# Antibody mutations against a death-on-curing family toxin

The target was a type II toxin-antitoxin system death-on-curing family toxin from Cytophagales, possibly a single domain of it.

Target sequence: MITYQEALEIHQTLLEAFGGASGVREEGLLQSALDRPFAGFGESEFYKTPAEKAGAILESVVKNYPFVDGNKRTGYVLMRLLLRQFGADLQATQDEKYDFVISVASGQIAFPKIAAWIQNKLIAKGAR

Starting antibody Fv, numbered sequentially along each chain: VH: EVKLLESGPGLVQPSQTLSLTCTVSGFYIKYSGFSWVRQPPGKGLEWIAAIYLKTRKEYNSALKSRLSINRDTSKSQVFLKMNSLQTEDTAIYFCTRHVHDIPSFYWGPGTMVTVSS VL: DIQMTQSPPSLSASLGDKVTITCQASQDVDFFLAWYQQKPGKAPRQLIRYARIRLLGTPSRFSGSGSGRDFSFSISNVASEDIASYYCLQEGAELTFGAGTKLEIK

Co-folded model of the target and the binder:
Amino acid sequence: MITYQEALEIHQTLLEAFGGASGVREEGLLQSALDRPFAGFGESEFYKTPAEKAGAILESVVKNYPFVDGNKRTGYVLMRLLLRQFGADLQATQDEKYDFVISVASGQIAFPKIAAWIQNKLIAKGAR
Amino acid sequence: EVKLLESGPGLVQPSQTLSLTCTVSGFYIKYSGFSWVRQPPGKGLEWIAAIYLKTRKEYNSALKSRLSINRDTSKSQVFLKMNSLQTEDTAIYFCTRHVHDIPSFYWGPGTMVTVSS
Amino acid sequence: DIQMTQSPPSLSASLGDKVTITCQASQDVDFFLAWYQQKPGKAPRQLIRYARIRLLGTPSRFSGSGSGRDFSFSISNVASEDIASYYCLQEGAELTFGAGTKLEIK
């Protein structure tokens, strides 16, 4: 699971590398985004596969804007870090990544299609 | 407080199978990945096996045919098995947790394994 | 298989110096590189994750930088408690440690 403190550190590192205004706009929305992948009842989780969990965190960050700036880039990196906790990662070109994140952020694709895209690009960590 | 503690046989003979246990307290192990790392006397660190969330496992390619990593969430334990031991497998074996908020709490102290006739 | 070339294999520094250790990966590992400290007789301690993120409890005089294939780790204002071996670990593929750098204080 990704901790709140780790998410803040990732966000700050990305701002230093790529620019943007610092800060968390809505702390509750950030914590909710980090919690969403493991939400459920008892032992039953709403998001069962790594791709579904990754889609949940990405969608929450890029749509709900918990940060002041850098929500798209931070959302994508947090999604990848979650996948890597399952020994997985994504294989996609820069154009494919950009188009995907824009489609999620604008609401052009619903969650089932977000999860399906991620599943289709899923690779074992370190594969090409 | 999270603690990891390795346990193993200490001394084993060549060709035997090594079985190591990492006992984890203060954390539900289904929420983290774990790895085994070894260090031969006077030498550097070598990552040998990892178990991720759910079922994905990864092994050092040079050792893969001899290794098995598993976990038992009900016992809060992570296991390493290594077949066909040789004297070159003599090392301190460490268990480590993949989440790194406080590094000194996320590594066990290690257990020495000596492979000798 | 990703090869990690860590330099130098050993360093001798005076108190207060700045020292720099480098790791070069044979393939692109993005930002998936960690730095570890191991004091004699102790388990390794992770200091830095994702090339530049200091873990909780890592003093600010430790820093990391780089991405892709080329990574640096620096200790500013070296202190006597920094006597240790330091290792990079690439996490982009099969996990691989660098060969290590032994730091001595003179």

All structures and binding changes were computed by a prediction model rather than measured.

## Heavy L53A and light R54K

Heavy L53A with light R54K sharply decreased predicted affinity relative to the starting design. Heavy L53, in CDR-H2, had packed against target Q85 and F86 and shared a backbone hydrogen bond with Q85, whereas light R54 only grazed target E9. The variant could not be placed reliably, possibly because alanine left too little hydrophobic surface against F86.

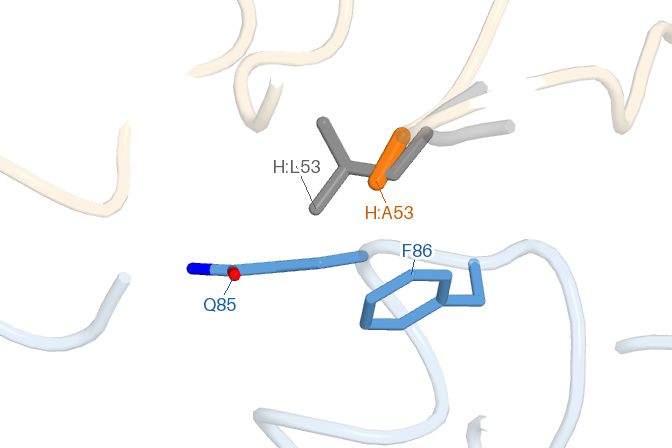
Heavy L53A is shown near target Q85 and F86, with the old side chain gray, the new one orange and target residues blue. Dashes in these pictures mark polar contacts in a single prediction; some don't hold up in repeat predictions, and the text doesn't count them.

## Heavy L53I and light E91D

Predicted affinity was essentially unchanged by heavy L53I and light E91D. Isoleucine preserved the packing on target Q85 and F86 but lost the backbone bond. In CDR-L3, light D91 exchanged a backbone hydrogen bond to target K125 for salt bridges with R84 and K125. These changes may have offset each other, and the starting design remained the working design.

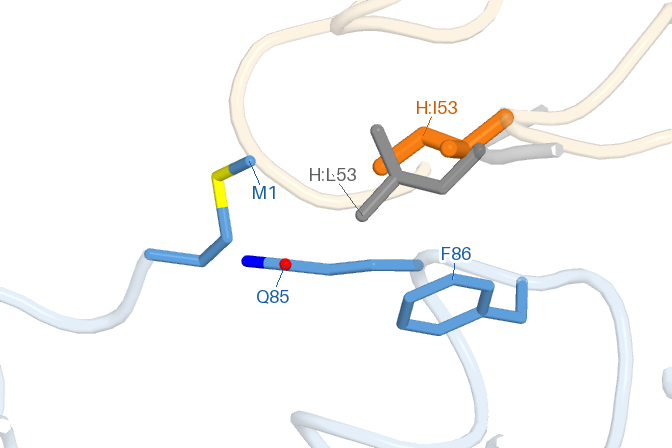
Heavy L53I is shown near target M1, Q85 and F86.

## Heavy E58T and light I53S

Heavy E58T and light I53S made binding far less likely, by the model. Heavy E58 had formed a salt bridge with target K125, and light I53, in CDR-L2, had rested on target E9 and I10. No reliable complex emerged, and the loss of either the charge or the hydrophobic bulk could have been responsible.

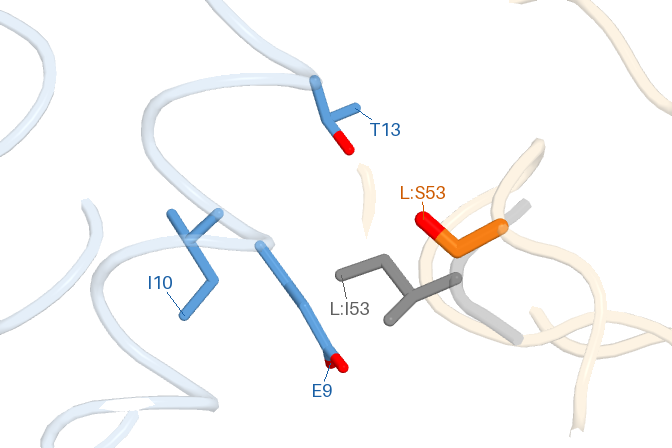
Light I53S is shown near target E9, I10 and T13.

## Heavy R56Q and light F32H

Heavy R56Q with light F32H was expected to reduce affinity. Heavy R56 had lain against target F86, G87 and A124 and hydrogen-bonded to the G87 backbone, but glutamine only brushed F86 and G87. Light F32 had packed on target R80, L81 and R84, whereas histidine made no stable contact, and the antibody shifted. The smaller, more polar ring probably suited this helical surface less well.

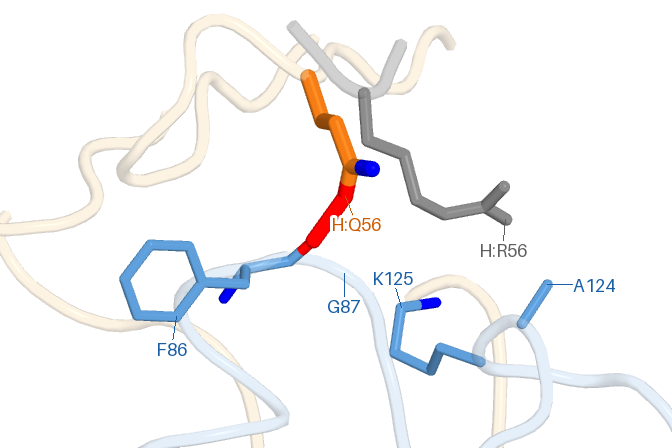
Heavy R56Q is shown near target F86, G87, A124 and K125.

## Heavy L53I and H100A, light D30E and E91D

Predicted affinity increased with heavy L53I and H100A plus light D30E and E91D. Heavy I53 retained leucine's contacts, and heavy position 100 had no stable contact before or after. In CDR-L1, the longer light E30 kept the salt bridge to target R80 and also reached R128, while light D91 again paired with R84 and K125.

Because L53I and E91D together had been neutral, the gain presumably required D30E, H100A or both. This variant became the working design.

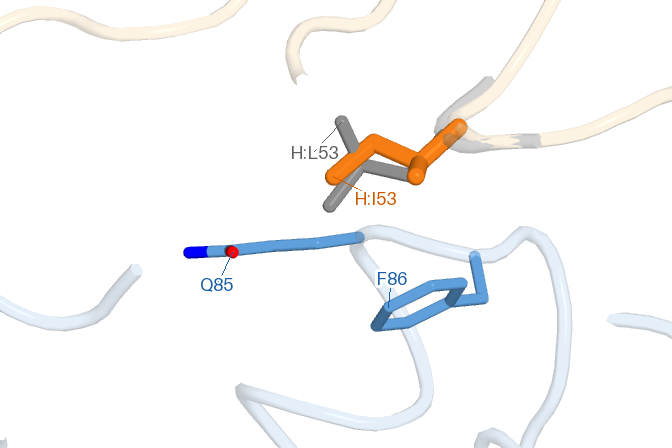
Heavy L53I is shown near target Q85 and F86.

## Heavy Y52Q and light D28S

Heavy Y52Q and light D28S caused a large decrease in predicted affinity. Heavy Y52 had covered target Q85, F86, G87 and K125 and hydrogen-bonded to K125. Glutamine merely grazed Q85, and neighboring heavy I53 and R56 lost their hydrogen bonds to the target backbone. Light position 28 made little contact either way, so the missing aromatic ring was the likelier cause.

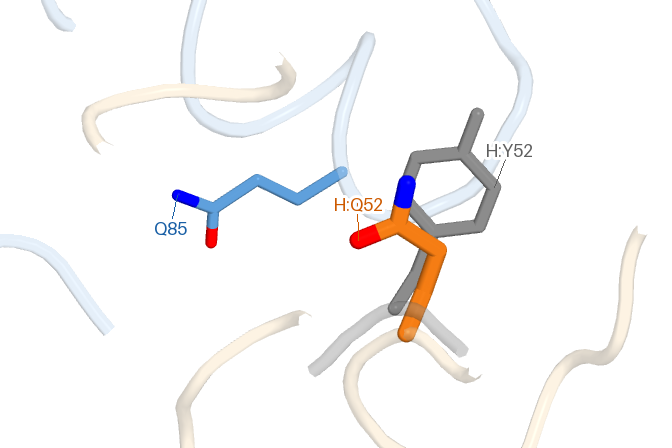
Heavy Y52Q is shown near target Q85, with the old binder laid onto the new pose.

## Heavy R56V and light E94L

The combination of heavy R56V and light E94L was expected to enhance affinity. Valine gave up arginine's hydrogen bond to target G87 and its contact with A124, but packed on F86 and G87. Light L94 rested against target G126, where glutamate had made no lasting contact, and heavy E58 gained a hydrogen bond to the G126 backbone. Added nonpolar packing may have outweighed the losses, and both mutations entered the working design.

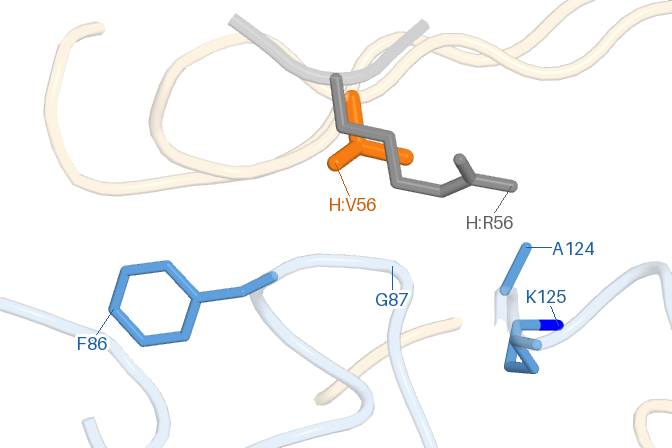
Heavy R56V is shown near target F86, G87, A124 and K125.

## Heavy Y52T and I53Y

With heavy Y52T and I53Y, the antibody was much less likely to bind, by the model. Both original residues had packed on target Q85 and F86, and the variant had no dependable pose. Threonine was probably too small to replace the ring, while tyrosine at 53 may have crowded F86.

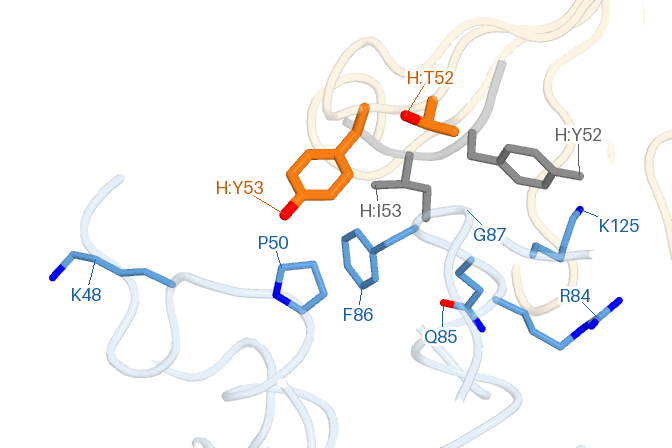
Heavy Y52T and I53Y are shown near target R84, Q85, F86, G87 and K125.

## Heavy Y52I, light F31K, R49Q and L95W

Predicted affinity fell steeply with heavy Y52I and light F31K, R49Q and L95W. The heavy Y52 ring was removed again, along with the charge that let light framework residue R49 pair with target E6 and E9. Light F31 and L95 had only brushed target V77 and K125, respectively. No reliable complex was obtained, and the individual effects could not be separated.

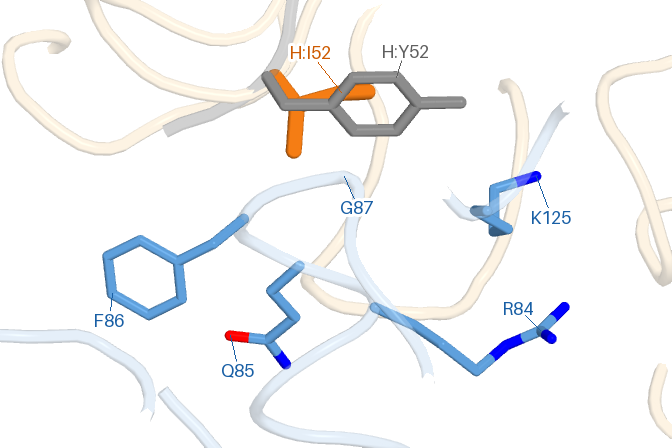
Heavy Y52I is shown near target Q85, F86, G87 and K125, with the variant laid onto the earlier design's pose.

## Heavy Y31P and I53T, light Y50S and R52G

Heavy Y31P and I53T with light Y50S and R52G were expected to reduce affinity greatly. The antibody shifted, and heavy P31 packed on target M1, F38 and F86, where tyrosine had lacked stable contacts. However, heavy T53 kept only the F86 contact, light S50 lost the packing on target I10, and light G52 lost the salt bridge to target E16. The proline contacts apparently could not compensate.

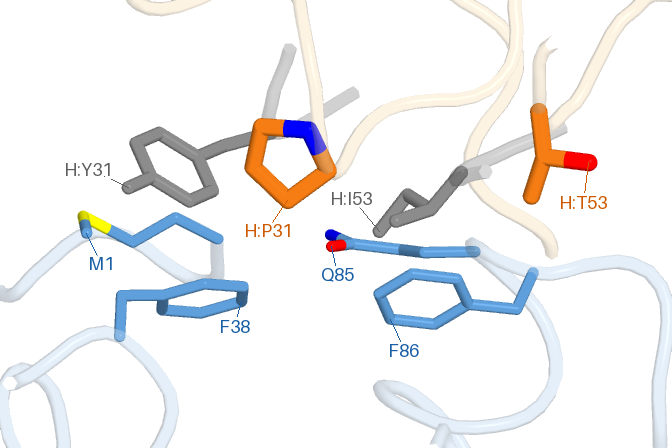
Heavy Y31P and I53T are shown near target M1, F38, Q85 and F86, with the old binder laid onto the new pose.

## Heavy T55G and V99S

Heavy T55G and V99S increased predicted affinity. Heavy position 55 had no stable contact in either form, and S99, in CDR-H3, grazed target E6 as valine had, as well as Q85. Adjacent heavy A100 gained packing and a backbone hydrogen bond with E6, although heavy D101 approached that like charge and heavy Y52 lost K125.

The smaller residues may have let the loops settle differently, but the contacts did not clearly explain the gain. Both mutations were carried forward.

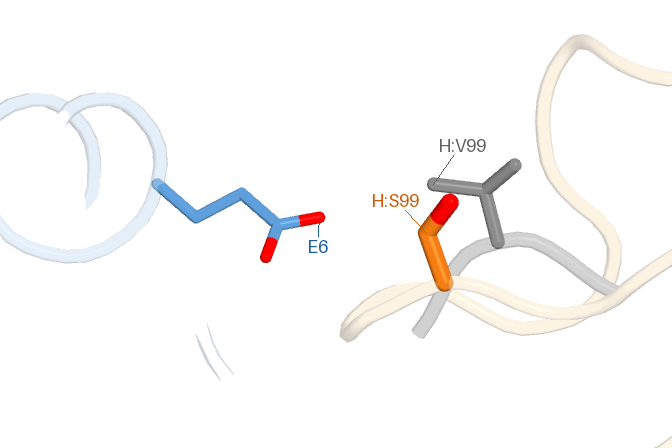
Heavy V99S is shown near target E6.

## Heavy K54T and light R49K

A large decrease in predicted affinity followed heavy K54T and light R49K. Heavy T54 kept the packing on target F86 and added a hydrogen bond to its backbone. Light K49 paired with target E9 but no longer E6, and heavy A100 also lost E6. Arginine's broader charged group may have been needed to span both glutamates, although K54T could also have contributed.

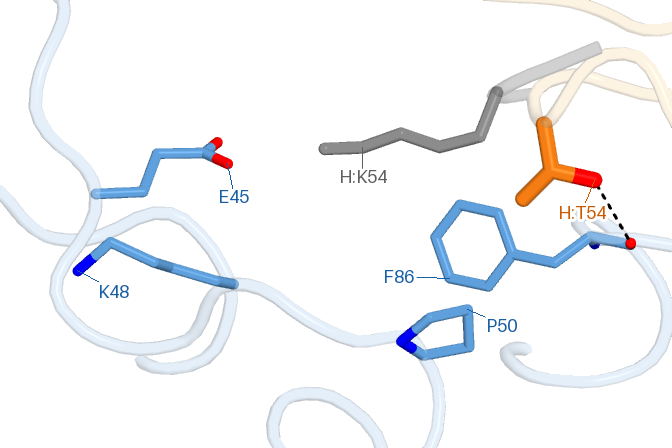
Heavy K54T is shown near target E45, K48, P50 and F86.

## Heavy I53Y, V56A and I102D, light D91L

The model rated binding far less likely with heavy I53Y, V56A and I102D and light D91L. Heavy I53 had packed on target Q85 and F86, while V56 only grazed F86 and G87. Heavy I102 had lain against target R84 and K125, and light D91 had formed a salt bridge with R84. The variant lacked a reliable pose, perhaps from crowding at 53 or from swapping the hydrophobic and acidic groups around R84.

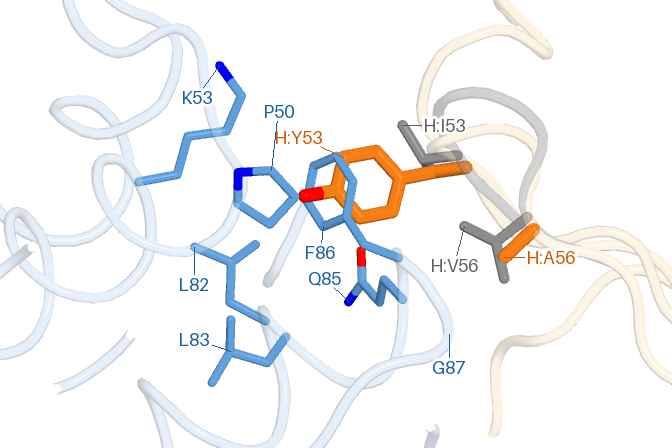
Heavy I53Y and V56A are shown near target Q85, F86 and G87, with the variant laid onto the earlier design's pose.

## Heavy K30N and light G92Y

Heavy K30N and light G92Y left predicted affinity about the same. Heavy position 30 had no stable contact with either residue. Light Y92 packed on and hydrogen-bonded to target R128, but light E30 lost its salt bridge there and light F31 lost its packing on V77. The exchange appeared to balance out, and neither mutation was kept.

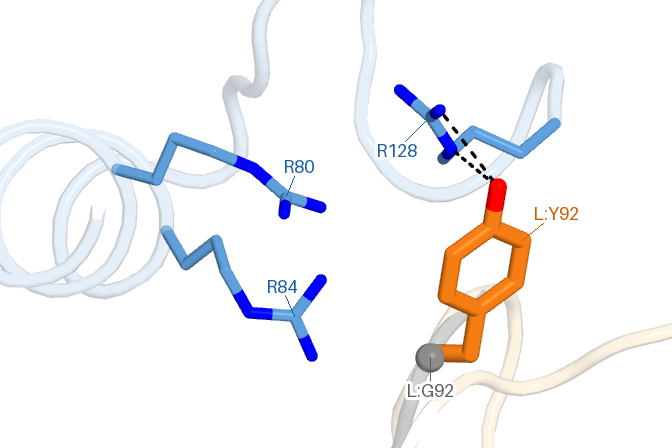
Light G92Y is shown near target R80, R84 and R128.

## Overall design and target preferences

The best design carried heavy L53I, T55G, R56V, V99S and H100A and light D30E, E91D and E94L. Its predicted affinity was far higher than at the start, and its interface was modelled with confidence.

Final sequence: VH: EVKLLESGPGLVQPSQTLSLTCTVSGFYIKYSGFSWVRQPPGKGLEWIAAIYIKGVKEYNSALKSRLSINRDTSKSQVFLKMNSLQTEDTAIYFCTRHSADIPSFYWGPGTMVTVSS VL: DIQMTQSPPSLSASLGDKVTITCQASQDVEFFLAWYQQKPGKAPRQLIRYARIRLLGTPSRFSGSGSGRDFSFSISNVASEDIASYYCLQDGALLTFGAGTKLEIK

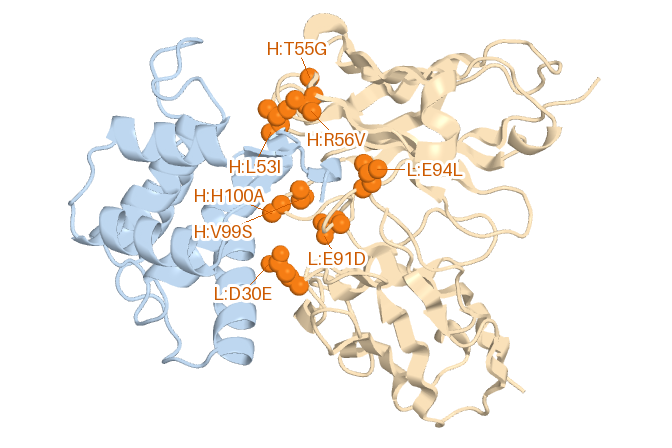
The final complex is shown with the target pale blue, the binder pale orange and side chains that differ from the start as orange spheres.

The predictions favored tyrosine at heavy 52 and leucine or isoleucine at heavy 53 against target Q85 and F86. Along the target helices, they favored aromatic light F31, F32 and Y50 and hydrophobic light I53. Acidic light E30 and D91 suited target R80, R128 and R84, while light R49 and R52 complemented target E6, E9 and E16. Heavy I102 and light L94 supplied nonpolar packing near target K125 and G126, and small residues at heavy 55, 99 and 100 accompanied predicted gains.

Because mutations were always combined, individual preferences remained inferences. The predictions argued against replacing heavy Y52 or light R49, placing alanine, threonine or tyrosine at heavy 53, and removing the packing or charge pairs along the target helices.